A nanobody against a Sphingobacteriaceae response regulator

A loop phenylalanine was the lone aromatic residue of the site, which lay on a response regulator transcription factor from Sphingobacteriaceae. It was accompanied by helical valines and leucines and several acidic side chains. All structures and outcomes here came from computer prediction, and none was measured at the bench.

Target sequence: MGNFERIKIAIIEDNPIVRSVLKVLLSSYSNIIFEIVLELESLIDFDRLDTSKYQSPDIILLDIRMPEISGLDGIPMLYKSFPDSLIIMITDVEDKDVVMKCIQAGAKGYLSKGFDQQELINGITSVAHGGSFISPAIARKVFDHIRNRNNMIDELTRRQQEIVEGIVEGLSYKLIGYKFGISIDTVREHIKNIYKKLNINSKGELVALLKF

Starting nanobody: DVQLVESGGGLVQAGGSLRVSCAASGRTGSISMMGWFRQAPGKEREFVAAILVPKSVTYYADSVKGRFTISRDSAKNTVYLQMNSLKPEDTAVYYCAATTRLNLDGLFEPEGFDYWGQGTQVTVSS

Modelled complex:
Amino acid sequence: MGNFERIKIAIIEDNPIVRSVLKVLLSSYSNIIFEIVLELESLIDFDRLDTSKYQSPDIILLDIRMPEISGLDGIPMLYKSFPDSLIIMITDVEDKDVVMKCIQAGAKGYLSKGFDQQELINGITSVAHGGSFISPAIARKVFDHIRNRNNMIDELTRRQQEIVEGIVEGLSYKLIGYKFGISIDTVREHIKNIYKKLNINSKGELVALLKF
Amino acid sequence: DVQLVESGGGLVQAGGSLRVSCAASGRTGSISMMGWFRQAPGKEREFVAAILVPKSVTYYADSVKGRFTISRDSAKNTVYLQMNSLKPEDTAVYYCAATTRLNLDGLFEPEGFDYWGQGTQVTVSS
Repeated sequence: MGNFERIKIAIIEDNPIVRSVLKVLLSSYSNIIFEIVLELESLIDFDRLDTSKYQSPDIILLDIRMPEISGLDGIPMLYKSFPDSLIIMITDVEDKDVVMKCIQAGAKGYLSKGFDQQELINGITSVAHGGSFISPAIARKVFDHIRNRNNMIDELTRRQQEIVEGIVEGLSYKLIGYKFGISIDTVREHIKNIYKKLNINSKGELVALLKF
Repeated sequence: DVQLVESGGGLVQAGGSLRVSCAASGRTGSISMMGWFRQAPGKEREFVAAILVPKSVTYYADSVKGRFTISRDSAKNTVYLQMNSLKPEDTAVYYCAATTRLNLDGLFEPEGFDYWGQGTQVTVSS
């Protein structure tokens, strides 16, 4: 007789009824043993926690809408204490900008509202096994974001695209000029025109716009 | 393609007991949660009780906790609401509801349930 796979779960969710439902769905699944090693109603409670006294979870189920500290802002806090844990957002928040920020902060899955037990289990196991789970409507927003970034790049001149690539690669303006055989003053002028065309004001904004 | 039929409503004196039932038919195998709501005249439909189909875990509105019991007979696809210590304030049309998908943001809101029965009247006389 073989042992079932075991997955350690943390649940961070302010609504006790939601936490109860998640535990029922996980404990009633027969092929995988889900062990709840941490259950919290807020990230303020997490901030006060001595995490050395707890088993490190494999998966953290994290809601976004919580009092005081949002789940989005909590992602780096959780990774500081549990660097090997994999964070799955479970929430009704579908705002594209919020979704992209969660992904950029390191979330490995995103379960939107409206699911059944099998979808929850598949989401957890896909992430635990090195994959990802994103609800279909959310996945469409991620794909649309990537396409929109590419469309913005296509509106730049070829020279402007080359300069943007250099900036994204982390090259200095001097090295960009060396790479493309132009003066640093010419690089600066192209960057002014790029910023004007993209309606941005800084290198930080450019990198943020194009990094994902 | 889930149908819900309530039965067992009626008139009962305050302090009495009544049991209502809800039979589910159609594509019942994917139901995740069933529950009871009620609506008194001039009021909004309000949550009474729910049962989560895995492990039959139950949830209750504060106003009925300790007096009402929800239960499920999985073999008959039937949910019961045993109502004890009835008060005139419990007078309402009682609706059975079911859903196949859980909405975590509105678990016990009417909008979280996809299927509804036609209701059964419960009247509690003083």

Residues are numbered sequentially along each chain, not by an antibody scheme. Each trial edited the reference, the best binder design so far, and was compared with it.

Trial 1. With lysine 55 changed to threonine and leucine 102 to valine, the binder was predicted to bind far worse. In CDR2, Lys55 had rested on the target's Ser28, whereas threonine met Val24. In CDR3, the shorter Val102 lost the target's Leu25 and a backbone hydrogen bond to Gly114, keeping the one to Phe115. Either edit could have been responsible, and neither was kept.

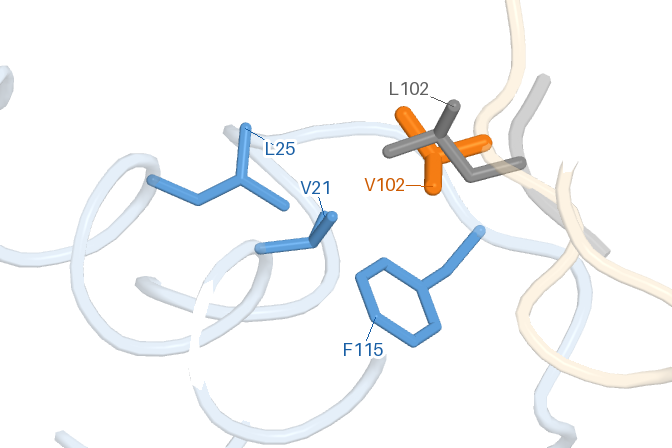
Leucine 102 to valine, with the old side chain in gray, the new in orange, and target residues Val21, Leu25 and Phe115 in blue. The close-ups each come from a single predicted structure, whose polar contacts are dashed; the text goes by what most predictions agree on, which may be fewer bonds.

Trial 2. Proline 54 to leucine and valine 57 to serine, both in CDR2, sent computed binding sharply down. Leu54 reached the target's Ser28 and Gln117, where proline had made only glancing contacts, while Ser57 nearly lost the hold that valine had on Val24. Losing proline's rigidity or placing a hydroxyl beside a nonpolar surface may have outweighed the gains.

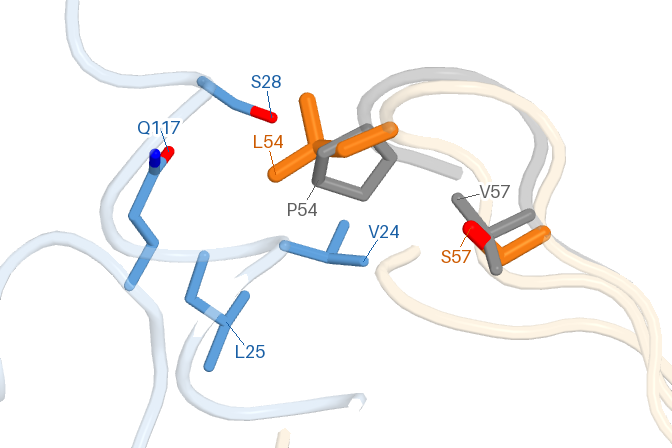
Proline 54 to leucine and valine 57 to serine, with target Val24, Leu25, Ser28 and Gln117.

Trial 3. Lysine 55 to glycine was predicted to be beneficial. Glycine only grazed the target's Val24 and Ser28, but its neighbors gained: the binder's Leu52 and Pro54 both settled against Leu25, and Pro54 also against Gln117. Removing the side chain probably let CDR2 sit closer to the helix. This design became the reference.

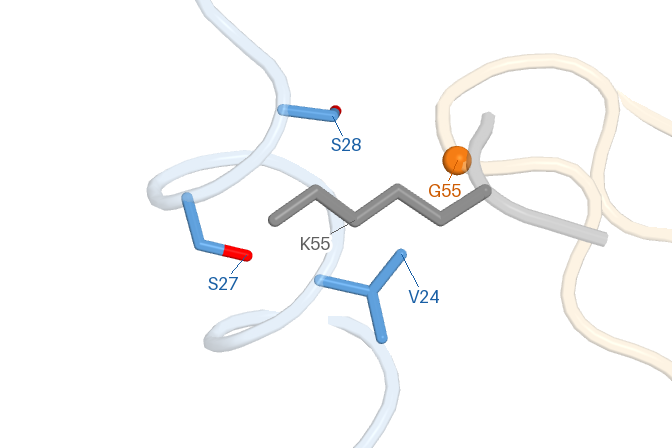
Lysine 55 to glycine, with target Val24, Ser27 and Ser28.

Trial 4. Leucine 52 to arginine, threonine 100 to valine and leucine 102 to methionine together decreased predicted affinity greatly. The variant could not be placed on the target with confidence. Leu52 had covered the target's Val21, Val24 and Leu25, an unlikely home for a charge, but the edits at Leu102, which shared Leu25, and at Thr100, which skimmed Asp116, could also have contributed.

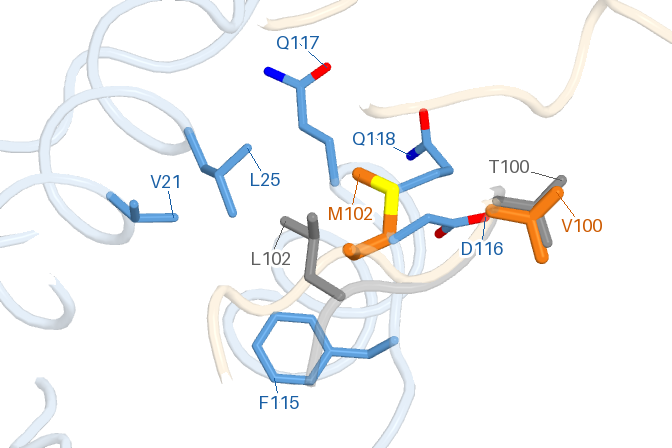
Leucine 102 to methionine and threonine 100 to valine, laid onto the earlier design's pose, with target Val21, Leu25, Phe115 and Asp116.

Trial 5. Aspartate 105 to arginine, in CDR3, was predicted to be neutral. Aspartate had sat near the like charge of the target's Asp92 but formed a salt bridge with Arg65. Arginine instead paired with Asp63 and Asp92 and hydrogen-bonded to the Arg65 backbone. One set of charge interactions had apparently replaced another of similar worth, and the reference stood.

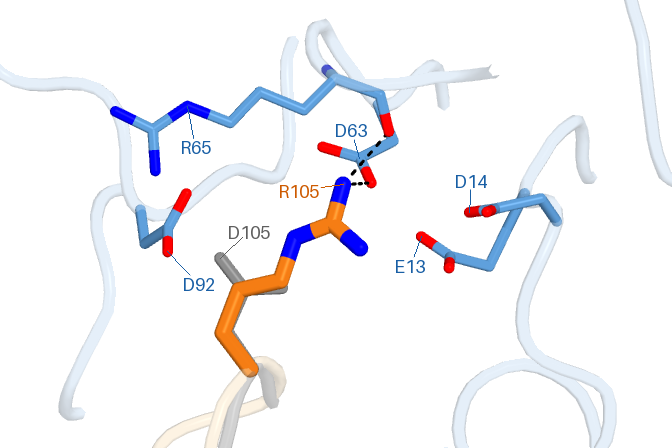
Aspartate 105 to arginine, with target Asp63, Arg65 and Asp92.

Trial 6. A variant combining leucine 104 to valine, aspartate 105 to glycine and phenylalanine 108 to aspartate was predicted to bind much worse. No reliable binding geometry emerged. Leu104 had lain against the target's Val18 and Phe115, Asp105 against Asp92, and Phe108 against Ile17. Shrinking one hydrophobic side chain and replacing another with a charge plausibly undermined CDR3, although no single edit could be blamed.

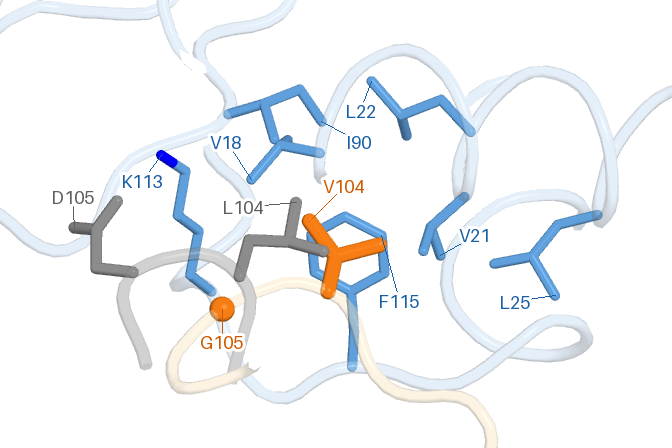
Leucine 104 to valine and aspartate 105 to glycine, with target Val18, Leu22, Lys113 and Phe115.

Trial 7. Computed binding went up with serine 32 to glutamine and valine 57 to alanine. In CDR1, serine had scarcely reached the target's Asp116; the longer glutamine lay against it and hydrogen-bonded to the backbone of Gln117. Ala57 preserved the contact with Val24. The new bond was a plausible source of the gain, but the edits were not separated, and both entered the reference.

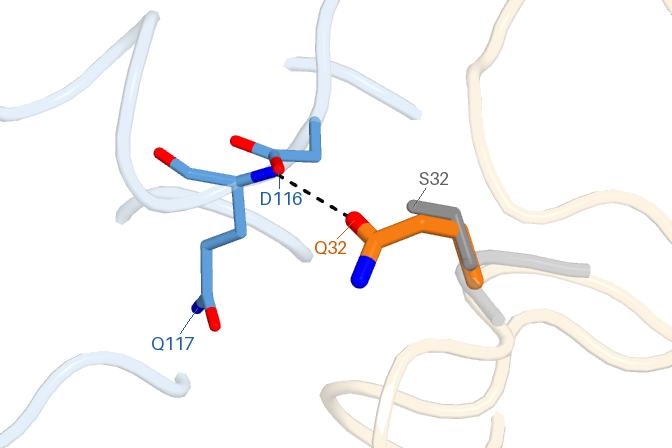
Serine 32 to glutamine, with target Asp116 and Gln117.

Trial 8. Leucine 102 to valine, now alone, left predicted affinity about unchanged. Valine again gave up the target's Leu25 and Gly114. Perhaps in compensation, the binder's Leu104 gained Leu22 and a backbone hydrogen bond with Lys113, and Leu107 gained Ile17. This cast suspicion on Thr55 in trial 1, though the background had since changed. Leucine was retained.

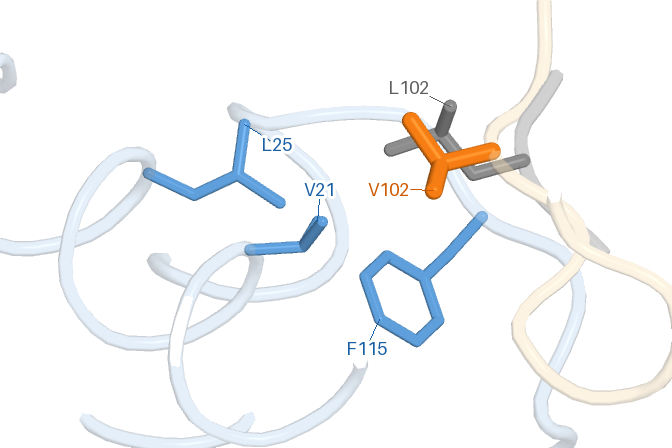
Leucine 102 to valine, with target Val21, Leu25 and Phe115.

Trial 9. Leucine 52 to aspartate with arginine 101 to leucine was predicted to be strongly deleterious. The binder moved to a different pose, with Asp52 against the target's Phe143 and Leu101 against Ser126. Gone were the nonpolar contacts of Leu52 and the grip of Arg101, which had lain along Gly114 and Phe115, bonded to the Gly114 backbone and formed a salt bridge with Glu119. Either loss might have dislodged it.

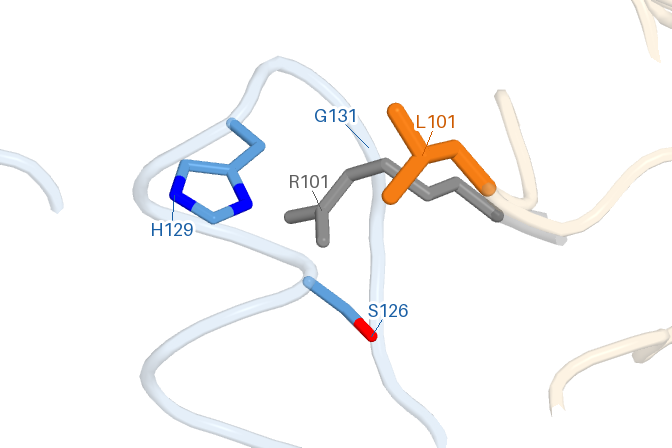
Arginine 101 to leucine, with the old binder laid onto the new pose and target Ser126, His129 and Gly131.

Trial 10. Glutamate 109 to serine made no appreciable difference to computed binding. Neither side chain at this CDR3 position kept a lasting contact with the target, so removing the charge presumably had little to act on. The edit was dropped.

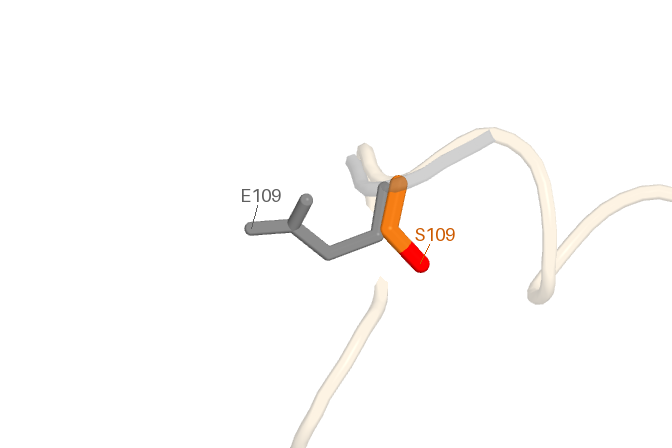
Glutamate 109 to serine, with no target residue close enough to be drawn.

Trial 11. With threonine 100 to glutamine and leucine 102 to valine, the binder was predicted to bind about as well as the reference. Gln100, like threonine, only brushed the target's Asp116. Val102 shed Leu25 and Gly114 as before, while the binder's Leu104 picked up Leu22 and Lys113. Its Arg101 lost side-chain packing against Gly114, and Leu107 lost Val18. The exchanges seemed to balance, and neither edit was kept.

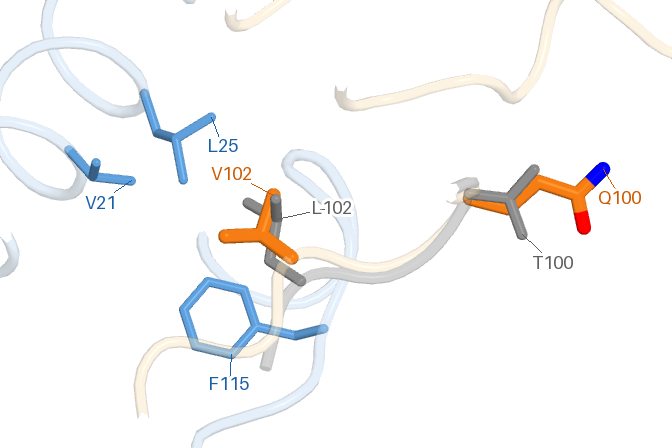
Leucine 102 to valine and threonine 100 to glutamine, with target Val21, Leu25 and Phe115.

Trial 12. Aspartate 105 to asparagine was predicted to be neutral. The amide replaced a like-charge approach to the target's Asp92 with a hydrogen bond. That looked chemically favorable, so the contacts did not explain the absence of a gain. Aspartate stayed.

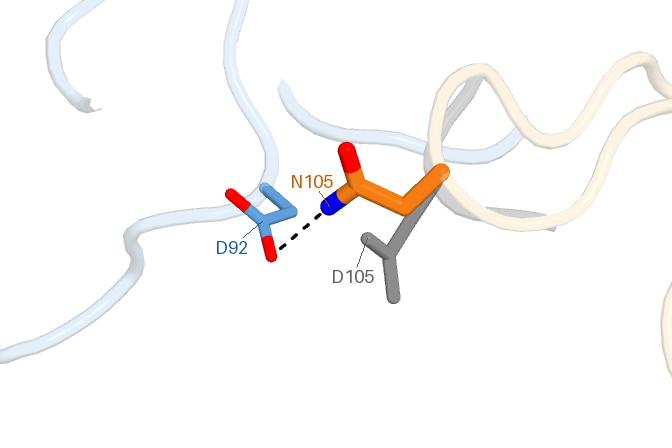
Aspartate 105 to asparagine, with target Asp92.

Trial 13. Predicted affinity held level when arginine 101 was changed to lysine. Lysine lost the hydrogen bond to the target's Gly114, but still lay along Gly114 and Phe115 and formed salt bridges with both Asp116 and Glu119. Either long, positive side chain appeared to suit this acidic stretch. Arginine remained in the reference.

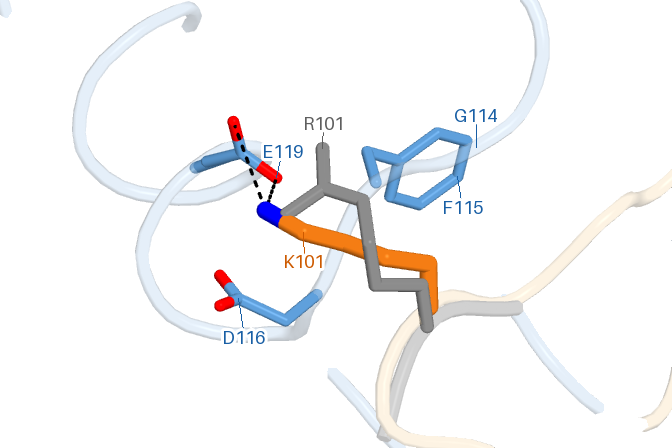
Arginine 101 to lysine, with target Gly114, Phe115, Asp116 and Glu119.

Trial 14. Threonine 58 to proline, threonine 100 to glutamine and aspartate 105 to lysine together increased predicted affinity. Lys105 stayed against the target's Asp92 and formed salt bridges with Glu13 and Asp63. Position 58 in CDR2 made no persistent contact before or after, and position 100 still only skimmed Asp116. The binder's Leu104 gained Val21 and Leu22, while Leu107 lost Val18. Lysine suited the acidic cluster, but it was not tested alone and arginine there had brought no gain, so credit remained shared. All three edits were carried forward.

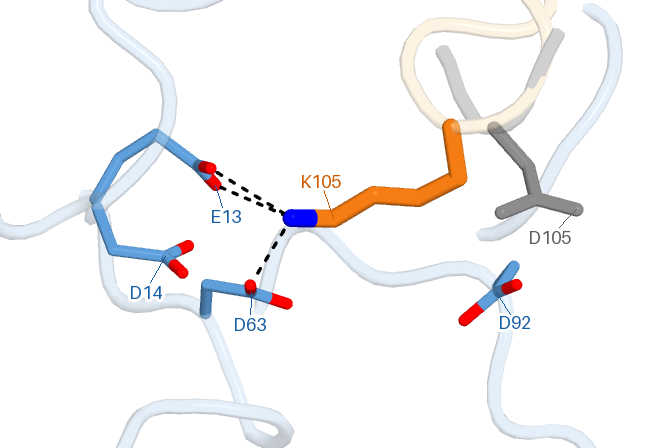
Aspartate 105 to lysine, with target Glu13, Asp14, Asp63 and Asp92.

Trial 15. Computed binding went down with lysine 105 to asparagine and leucine 107 to tyrosine. Asn105 exchanged the salt bridges to the target's Glu13 and Asp63 for a hydrogen bond to Asp92. Tyr107 spread over Ile17 and Val18 as well as Val21, and the binder's Tyr59 drew closer to Ser20. The broader contact may not have repaid the lost charge pairs, or the ring may itself have fitted poorly.

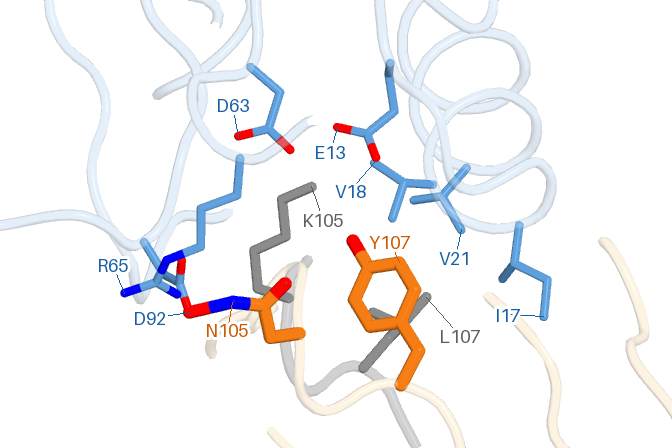
Lysine 105 to asparagine and leucine 107 to tyrosine, with target Glu13, Ile17, Val18, Val21, Asp63 and Asp92.

Trial 16. Glutamine 32 to leucine, glycine 55 to glutamate and leucine 102 to phenylalanine gave a design predicted to bind far worse. Leu32 still met the target's Asp116 but could not hydrogen-bond to Gln117. Phe102 kept leucine's contacts and added Val21. Glu55 lay against Val24 and Ser28 and bonded to Ser27, yet the binder's Leu52 and Pro54 lost the contacts gained in trial 3. A side chain at 55 may again have held CDR2 away, although its share of the loss was not isolated.

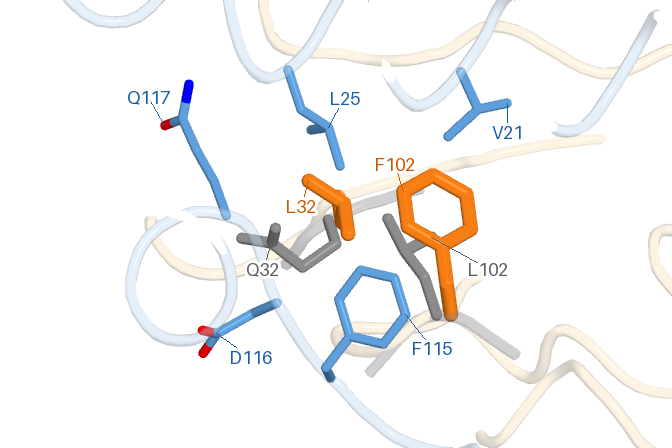
Leucine 102 to phenylalanine and glutamine 32 to leucine, with target Val21, Leu25, Phe115, Asp116 and Gln117.

The best design was that of trial 14, carrying Gln32, Gly55, Ala57, Pro58, Gln100 and Lys105. Its interface was modelled with confidence, and it was predicted to bind far better than the starting nanobody.

Final sequence: DVQLVESGGGLVQAGGSLRVSCAASGRTGSIQMMGWFRQAPGKEREFVAAILVPGSAPYYADSVKGRFTISRDSAKNTVYLQMNSLKPEDTAVYYCAATQRLNLKGLFEPEGFDYWGQGTQVTVSS

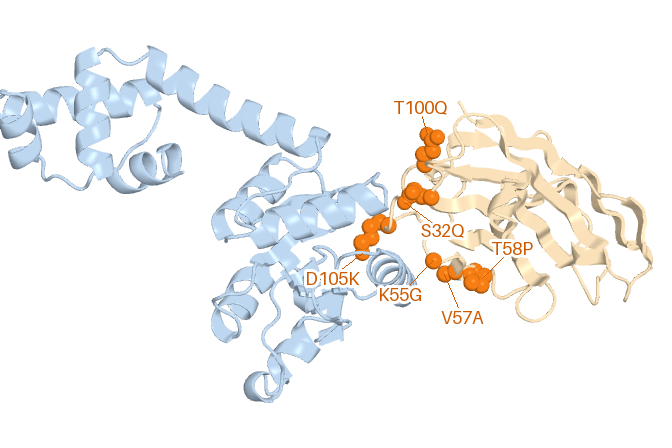
The whole final complex, with the target in pale blue, the binder in pale orange and the side chains that differ from the start as orange spheres.

The predictions favored a nonpolar center with polar partners around it. The binder's Leu52, Pro54, Ala57, Tyr59, Leu102, Leu104, Leu107 and Phe108 covered the target's hydrophobic face, from Ile17 to Leu25 and including Phe115. Position 102 bonded backbone to backbone with Phe115 and tolerated valine in the later designs. Around this center, the models favored arginine or lysine at 101 for the target's Glu119 and, less certainly, lysine at 105 for Glu13 and Asp63 and glutamine at 32 for the Gln117 backbone. Glycine at 55 gave the only gain traced to a single edit. The changes to avoid, though all were tested alongside others, were charges at 52 or 108, loss of the positive charge at 101, and a side chain at 55, even one that made new contacts of its own.